# Designing a minibinder for threonylcarbamoyl-AMP synthase

An arginine ends the target chain, offering a binder both a positive charge and a long hydrocarbon stem to lean against. It belongs to threonylcarbamoyl-AMP synthase from Gammaproteobacteria, addressed here by a helical minibinder of 64 residues.

Target sequence: MTDTSLQSQIDQAVALLKQGQTIAYPTEAVFGLGCDPFDKQAVENLFHVKQRPMEKGVILVAASIEQIQDYVELSGAPWQSKVEKSWPGPVTWVLPLKQAMPDWVTGGRDTVAIRVSDHPVVQALCVAFGAPIVSTSANISSFEPARSCVEVKQSFADEVFCIDAPLGGLAQPTQIWDARTQTQLR

Starting binder: MSELDRRARRFRRELRRLALEEYPEFARDPAFFERQIDEFEATYRKEGGRNDVREVAPVFDYIL

In silico complex, binder last:
Amino acid sequence: MTDTSLQSQIDQAVALLKQGQTIAYPTEAVFGLGCDPFDKQAVENLFHVKQRPMEKGVILVAASIEQIQDYVELSGAPWQSKVEKSWPGPVTWVLPLKQAMPDWVTGGRDTVAIRVSDHPVVQALCVAFGAPIVSTSANISSFEPARSCVEVKQSFADEVFCIDAPLGGLAQPTQIWDARTQTQLR
Amino acid sequence: MSELDRRARRFRRELRRLALEEYPEFARDPAFFERQIDEFEATYRKEGGRNDVREVAPVFDYIL
């Protein structure tokens, strides 16, 4: 029997992430699915759960710029100030890479989509895991994303462990910006 | 009809075409798909019609 405290759920989720498993967790607007982005098998399992073709790329969520700064062009870039002012926050940036990342993260592009989230569960997960985590909507591909663990269970049954905590209260999807063009994509 | 309206209609049409070519599974829930297209068009208008549809279409990778 699993302890239902939030900290106990986060501890269990981190253990599952380290084992290459998929978890569900609340984000700013909807529940997300996550796994270790550098574990190919974990990412394959996540896409199997979603019934989505692999290798299209995913968003990474992180607790801090420090967790992602070595992978991306940020320090000294023309977009540095705008990106840093938006984070932590509900804004995803498509950033140029300065270091190679796996194709299943980037979708074969020379960029990666990253959000440094201020959601307390995402913060706690990424701090305890020690690295960024995959973030994609908690849905069977192309359907409405889940907004609760009840809905996660309806879509995925026992395939994913769900952290039962509130969404961040954002009524609209998070923004997505392109760093190179400095335009909002979504 | 304004020039922005003309560009936004063209943008929407092309975005829809590219998305359905790449992700035929959007046919599973047309209402969800149309809401995503509506949101992209609204953002395009907010940005003054400056977005390139080829830069926007890959964003569907993150939404699915």

All structures here are models, and every effect on binding is a computed estimate that no experiment has checked. Each variant is built on and compared with the template, the best design so far.

## 1. L64V

Problem: What happens when L64V shortens the binder's last side chain?

Solution: Predicted affinity is higher, and this variant becomes the template. Leucine lies against target S142, with backbone hydrogen bonds to target K50 and T136. Valine keeps the K50 bond and settles against target R52 instead. Binder D29 also gains a hydrogen bond to the target's E144 backbone, while binder Y23, E25 and N51 lose contacts. The gain may reflect this wider rearrangement more than valine's own fit.

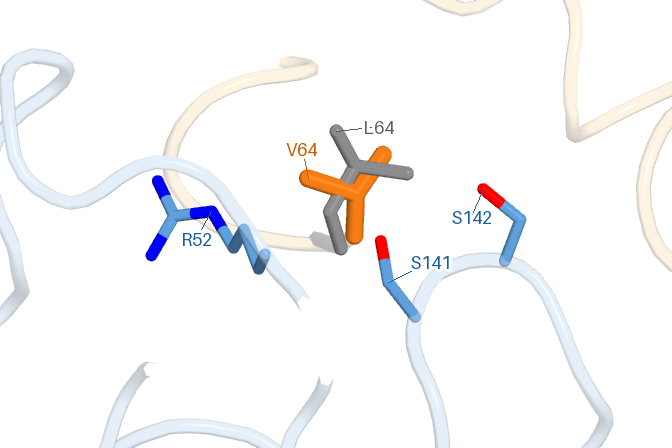
L64V near target R52, S141 and S142, with the old side chain gray, the new one orange and target residues blue. Each close-up shows one of several predicted models, with close polar atoms joined by dashes; the text counts only contacts that most of the models share.

## 2. E55K

Problem: Does reversing a charge in the binder's fourth helix with E55K matter?

Solution: Predicted affinity is essentially unchanged, so the template stays. Glutamate only grazes target T181 and L185, and lysine grazes L185. Neither has a charged partner on the target, which probably explains the indifference.

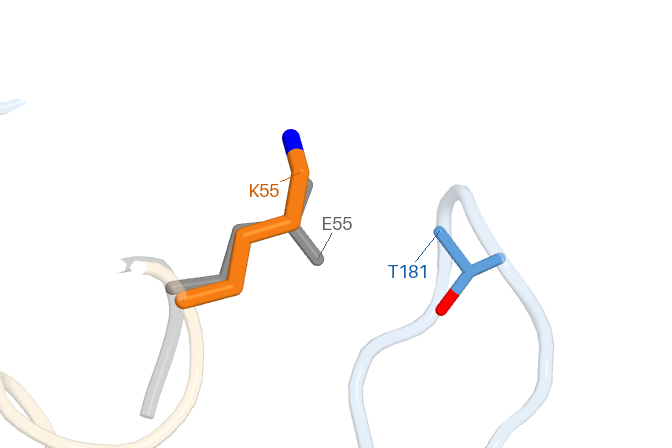
E55K beside target T181.

## 3. Y23K and Y62D

Problem: How does the binder respond to Y23K in a loop together with Y62D in the fourth helix?

Solution: Predicted affinity is much lower, and both substitutions are dropped. Position 23 trades a faint contact with target K56 for one with S141. Y62 nestles against target V58, I59 and A113 and hydrogen-bonds to R109, whereas aspartate keeps only I59 of these and bonds to T136, S137 and R186. The binder shifts, losing the salt bridge from its E22 to target K56. Putting a charge against a nonpolar patch is a plausible cost, though neither substitution is tested alone.

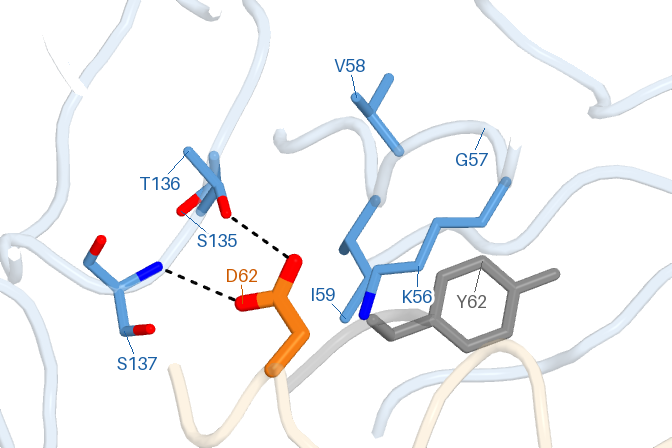
Y62D among target K56, G57, V58, I59, S135, T136 and S137.

## 4. T43Q

Problem: What does a longer polar side chain, T43Q, do in the third helix?

Solution: It lowers predicted affinity and is discarded. Both side chains rest against target Q184 and R186, and glutamine adds a hydrogen bond to Q184. Farther off, binder R28 leaves target F143, and binder D29 loses its bond to the E144 backbone. The longer residue may unsettle the fit elsewhere.

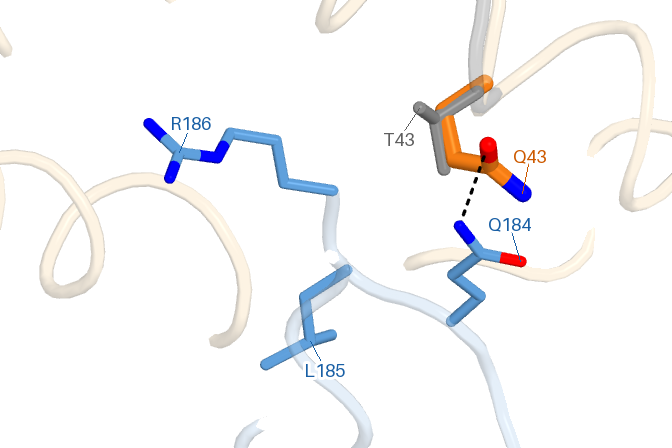
T43Q alongside target Q184, L185 and R186.

## 5. D29N and F32W

Problem: What follows from neutralizing a loop residue with D29N while enlarging a third-helix ring with F32W?

Solution: The pair gives higher predicted affinity, and both join V64 in the template. D29 touches target F143 and bonds to the E144 backbone, but also sits near E144's negative charge. Asparagine removes that repulsion and merely brushes F143. F32 lies along target S142 to P145, while tryptophan only skims F143 and E144. Charge relief may help, but the sparser contacts do not explain the gain, and this variant cannot divide the credit.

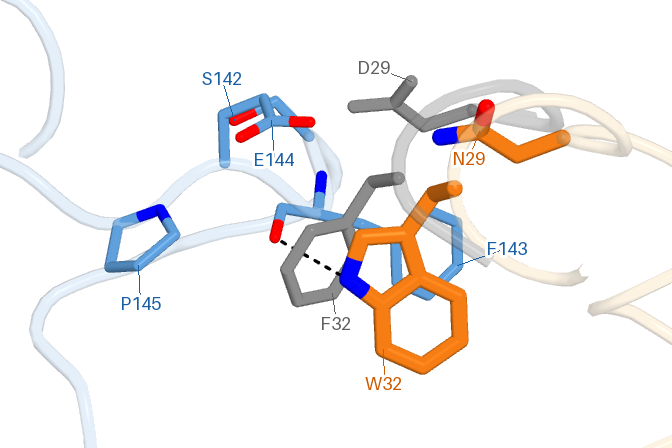
F32W and D29N near target S142, F143, E144 and P145.

## 6. V64L

Problem: What if V64L returns leucine to the binder's end in this new setting?

Solution: Predicted affinity holds level, and valine stays. Leucine now also lies against target R52, with its backbone bonding to target S137 and N139 instead of K50. Valine's earlier advantage appears to depend on the surrounding sequence.

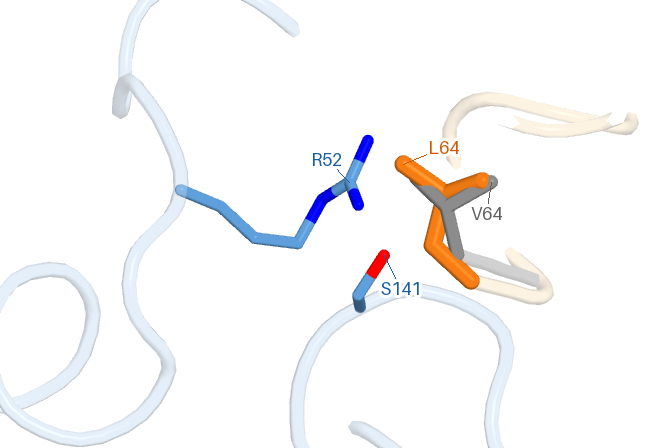
V64L near target R52 and S141.

## 7. D61E

Problem: Does lengthening a fourth-helix acid by one carbon, D61E, make a difference?

Solution: Predicted affinity is lower, so aspartate remains. Both acids lie against target K56 and form a salt bridge with target R109. Glutamate adds a backbone hydrogen bond to target R52, and binder Q36 and E39 gain polar contacts with target R186. These contacts do not account for the loss.

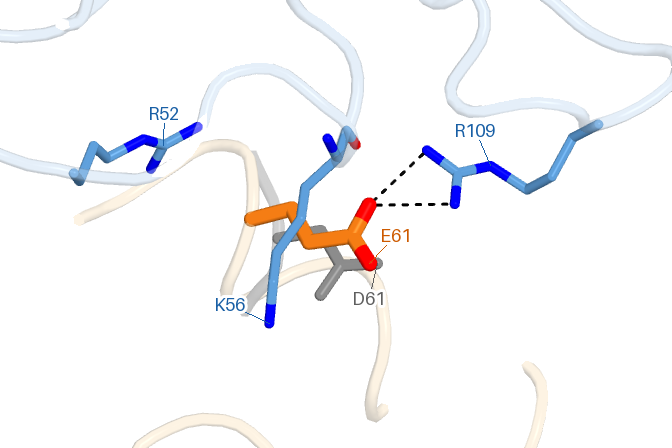
D61E among target R52, K56 and R109.

## 8. Q36E

Problem: What comes of adding a negative charge to the third helix with Q36E?

Solution: There is no real change in predicted affinity, and the template stands. Glutamine has no lasting target contact, whereas glutamate forms a salt bridge with target R186. The attraction may only repay the cost of drawing the charges away from water.

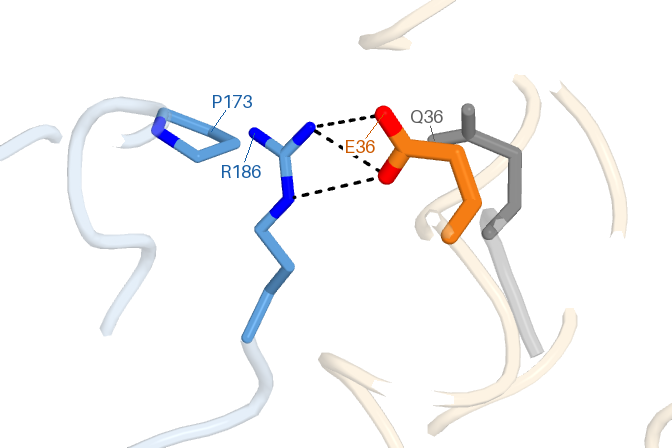
Q36E near target P173 and R186.

## 9. W32F and V64L

Problem: How does the binder fare when W32F and V64L restore its starting residues at these positions?

Solution: The result is lower predicted affinity, and neither is kept. Phenylalanine sits more fully than tryptophan against the target, at S142, E144 and P145. Leucine moves from target R52 to S142, keeping the backbone bond to K50 and adding one to S137. Since V64L alone is neutral, the loss points to W32F, at least alongside leucine. The contacts leave tryptophan's advantage unexplained.

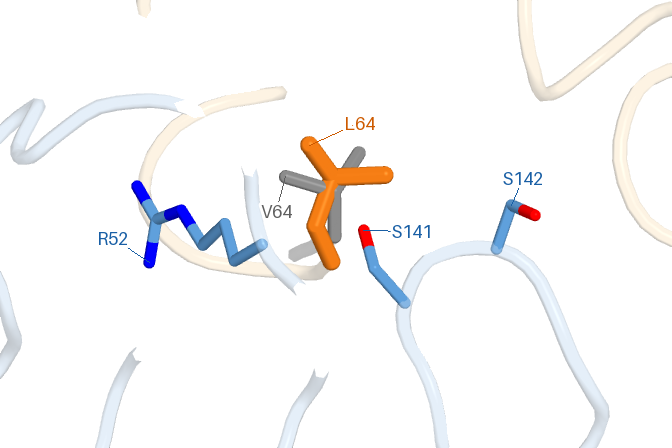
V64L near target R52, S141 and S142.

## 10. E25L and D61E

Problem: What happens when E25L in the second helix accompanies D61E?

Solution: Predicted affinity is far lower, and the template is retained. E25 forms a salt bridge with target R52, while leucine makes only glancing contact with target Q51 and S142. E61 stays against target K56 and makes a backbone bond to R52, but this time lacks the R109 bridge. The drop exceeds that of D61E alone, suggesting that E25L adds a cost, perhaps through these lost charge pairs.

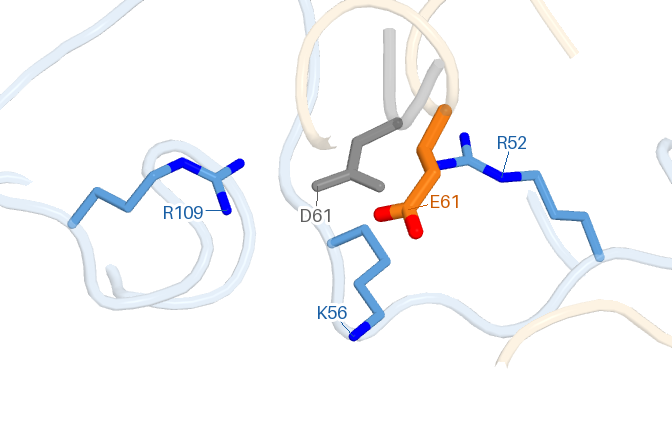
D61E with target R52, K56 and R109.

## 11. R35H and Y62M

Problem: What is the effect of R35H in the third helix combined with Y62M?

Solution: This variant has lower predicted affinity and is set aside. Histidine gives up arginine's salt bridge with target E144. Methionine keeps tyrosine's contacts with target I59 and A113 but exchanges V58 for I176. A flexible chain may fill this patch less well than a flat ring, though either substitution could be responsible.

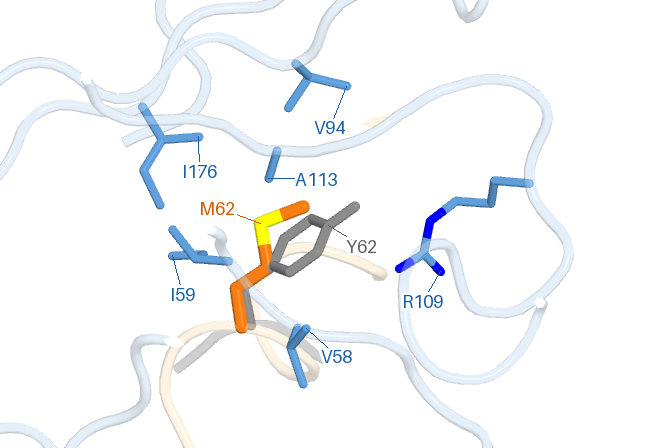
Y62M among target V58, I59, V94, R109, A113 and I176.

## 12. E22Q and Q36E

Problem: What if E22Q removes a charge from the first helix while Q36E adds one to the third?

Solution: Predicted affinity stays about the same, and neither is adopted. Position 22's salt bridge with target K56 fades to a light touch, while E36 again pairs with target R186. Because Q36E alone is neutral, the K56 bridge seems dispensable here.

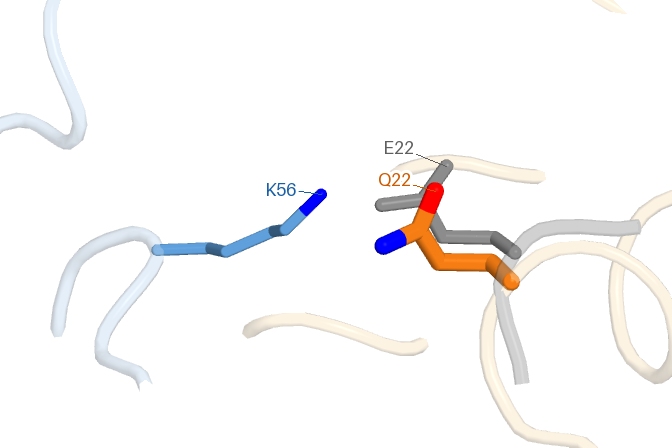
E22Q beside target K56.

## 13. R35K

Problem: Does it matter which positive residue sits at position 35, as R35K tests?

Solution: Predicted affinity is comparable, so arginine stays. Lysine loses the salt bridge with target E144 and finds no steady replacement. That bridge seems to contribute little, which casts more suspicion on Y62M in variant 11.

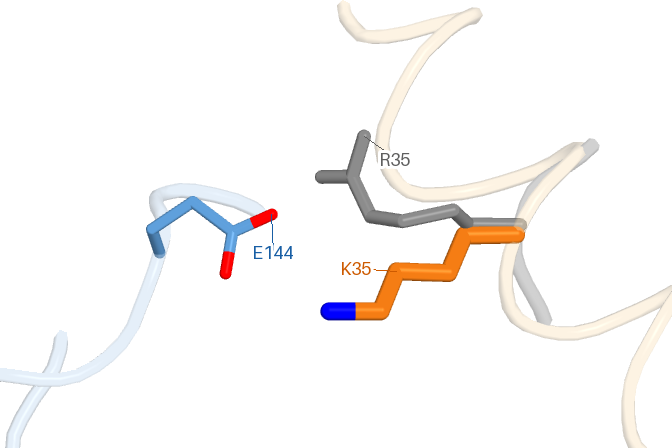
R35K near target E144.

## 14. E55Y

Problem: What does an aromatic ring bring to the fourth helix with E55Y?

Solution: It leaves predicted affinity where it was and is not carried forward. Tyrosine only skims target L185, as glutamate and lysine do. This position probably lies too far toward the rim for its chemistry to count.

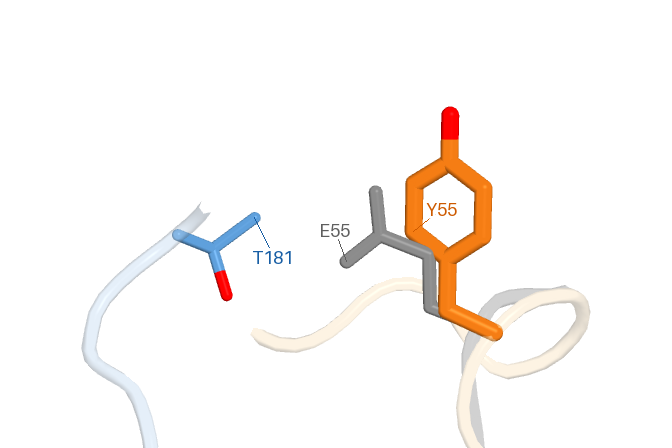
E55Y beside target T181.

## 15. K46N

Problem: How does the third helix take a shorter, uncharged residue, K46N?

Solution: Predicted affinity shows no clear change, and lysine remains. Its hydrogen bond to target Q184 disappears with asparagine, while binder N51 gains one to target T183. The lost bond may be weak or offset by the new one.

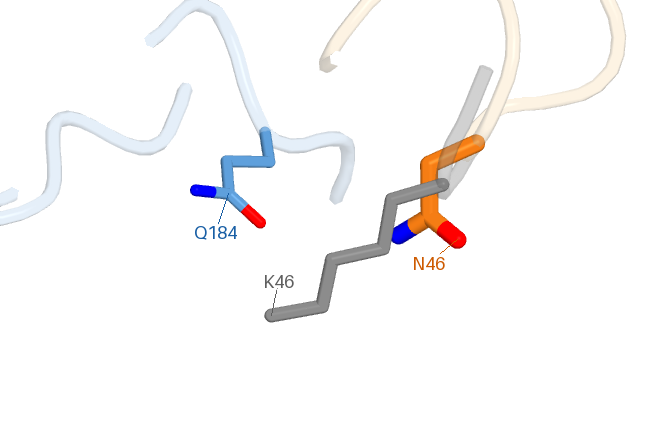
K46N near target Q184.

## 16. F26V and N51A

Problem: What results from shrinking side chains with F26V in the second helix and N51A in a loop?

Solution: Together they lower predicted affinity, so both are left out. F26 has no stable target contact, and valine just brushes target S142. Alanine cannot make N51's hydrogen bond to the target's Q184 backbone, and binder V64 comes away from target R52. Those losses could explain the result, as could weaker packing within the binder.

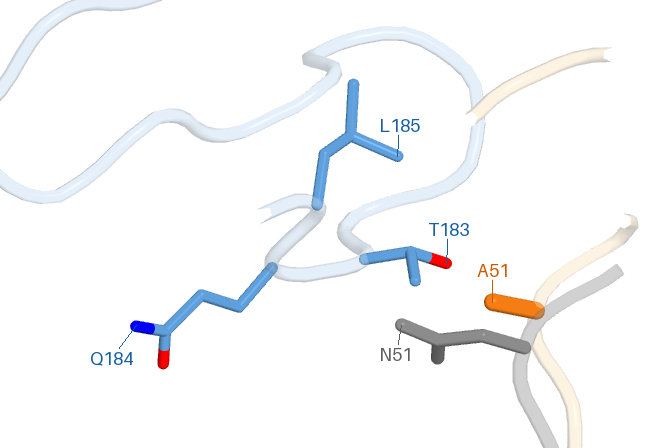
N51A near target T183, Q184 and L185.

## What this target wants

The best design is variant 5, carrying D29N, F32W and L64V. Its predicted affinity is higher than the starting binder's, and its interface is modeled with confidence.

Final binder: MSELDRRARRFRRELRRLALEEYPEFARNPAWFERQIDEFEATYRKEGGRNDVREVAPVFDYIV

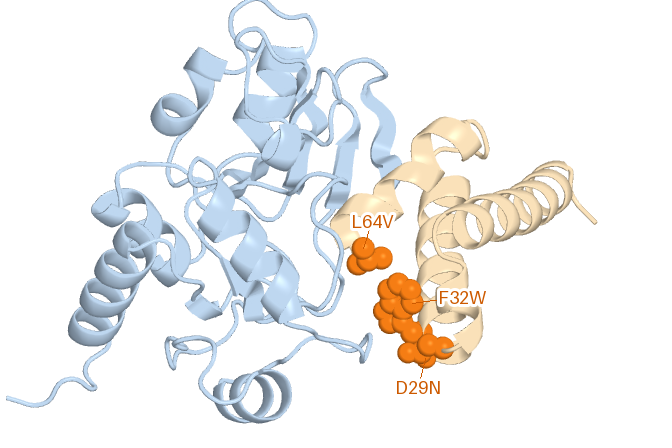
The whole final complex, with the target pale blue, the binder pale orange and side chains that differ from the start as orange spheres.

The predictions favor tyrosine at binder position 62 against target V58, I59 and A113, with acids facing the nearby arginines: a short aspartate at 61 for R109 and probably a glutamate at 25 for R52. Valine at 64 suits R52, although leucine does about as well once N29 and W32 are present. That pair is favored near target F143 and E144.

Along the target's final strand, Q184 to R186, the models place nonpolar binder residues F40 and V59, both untested, with a compact threonine at 43 and N51 bonding to the backbone. Positions 22, 35, 36, 46 and 55 appear more tolerant.

The predictions argue against lengthening residues 43 or 61 and, less directly, against replacing Y62, removing the charge at 25 or shrinking 26 and 51 together. An added hydrogen bond or salt bridge does not by itself promise higher predicted affinity.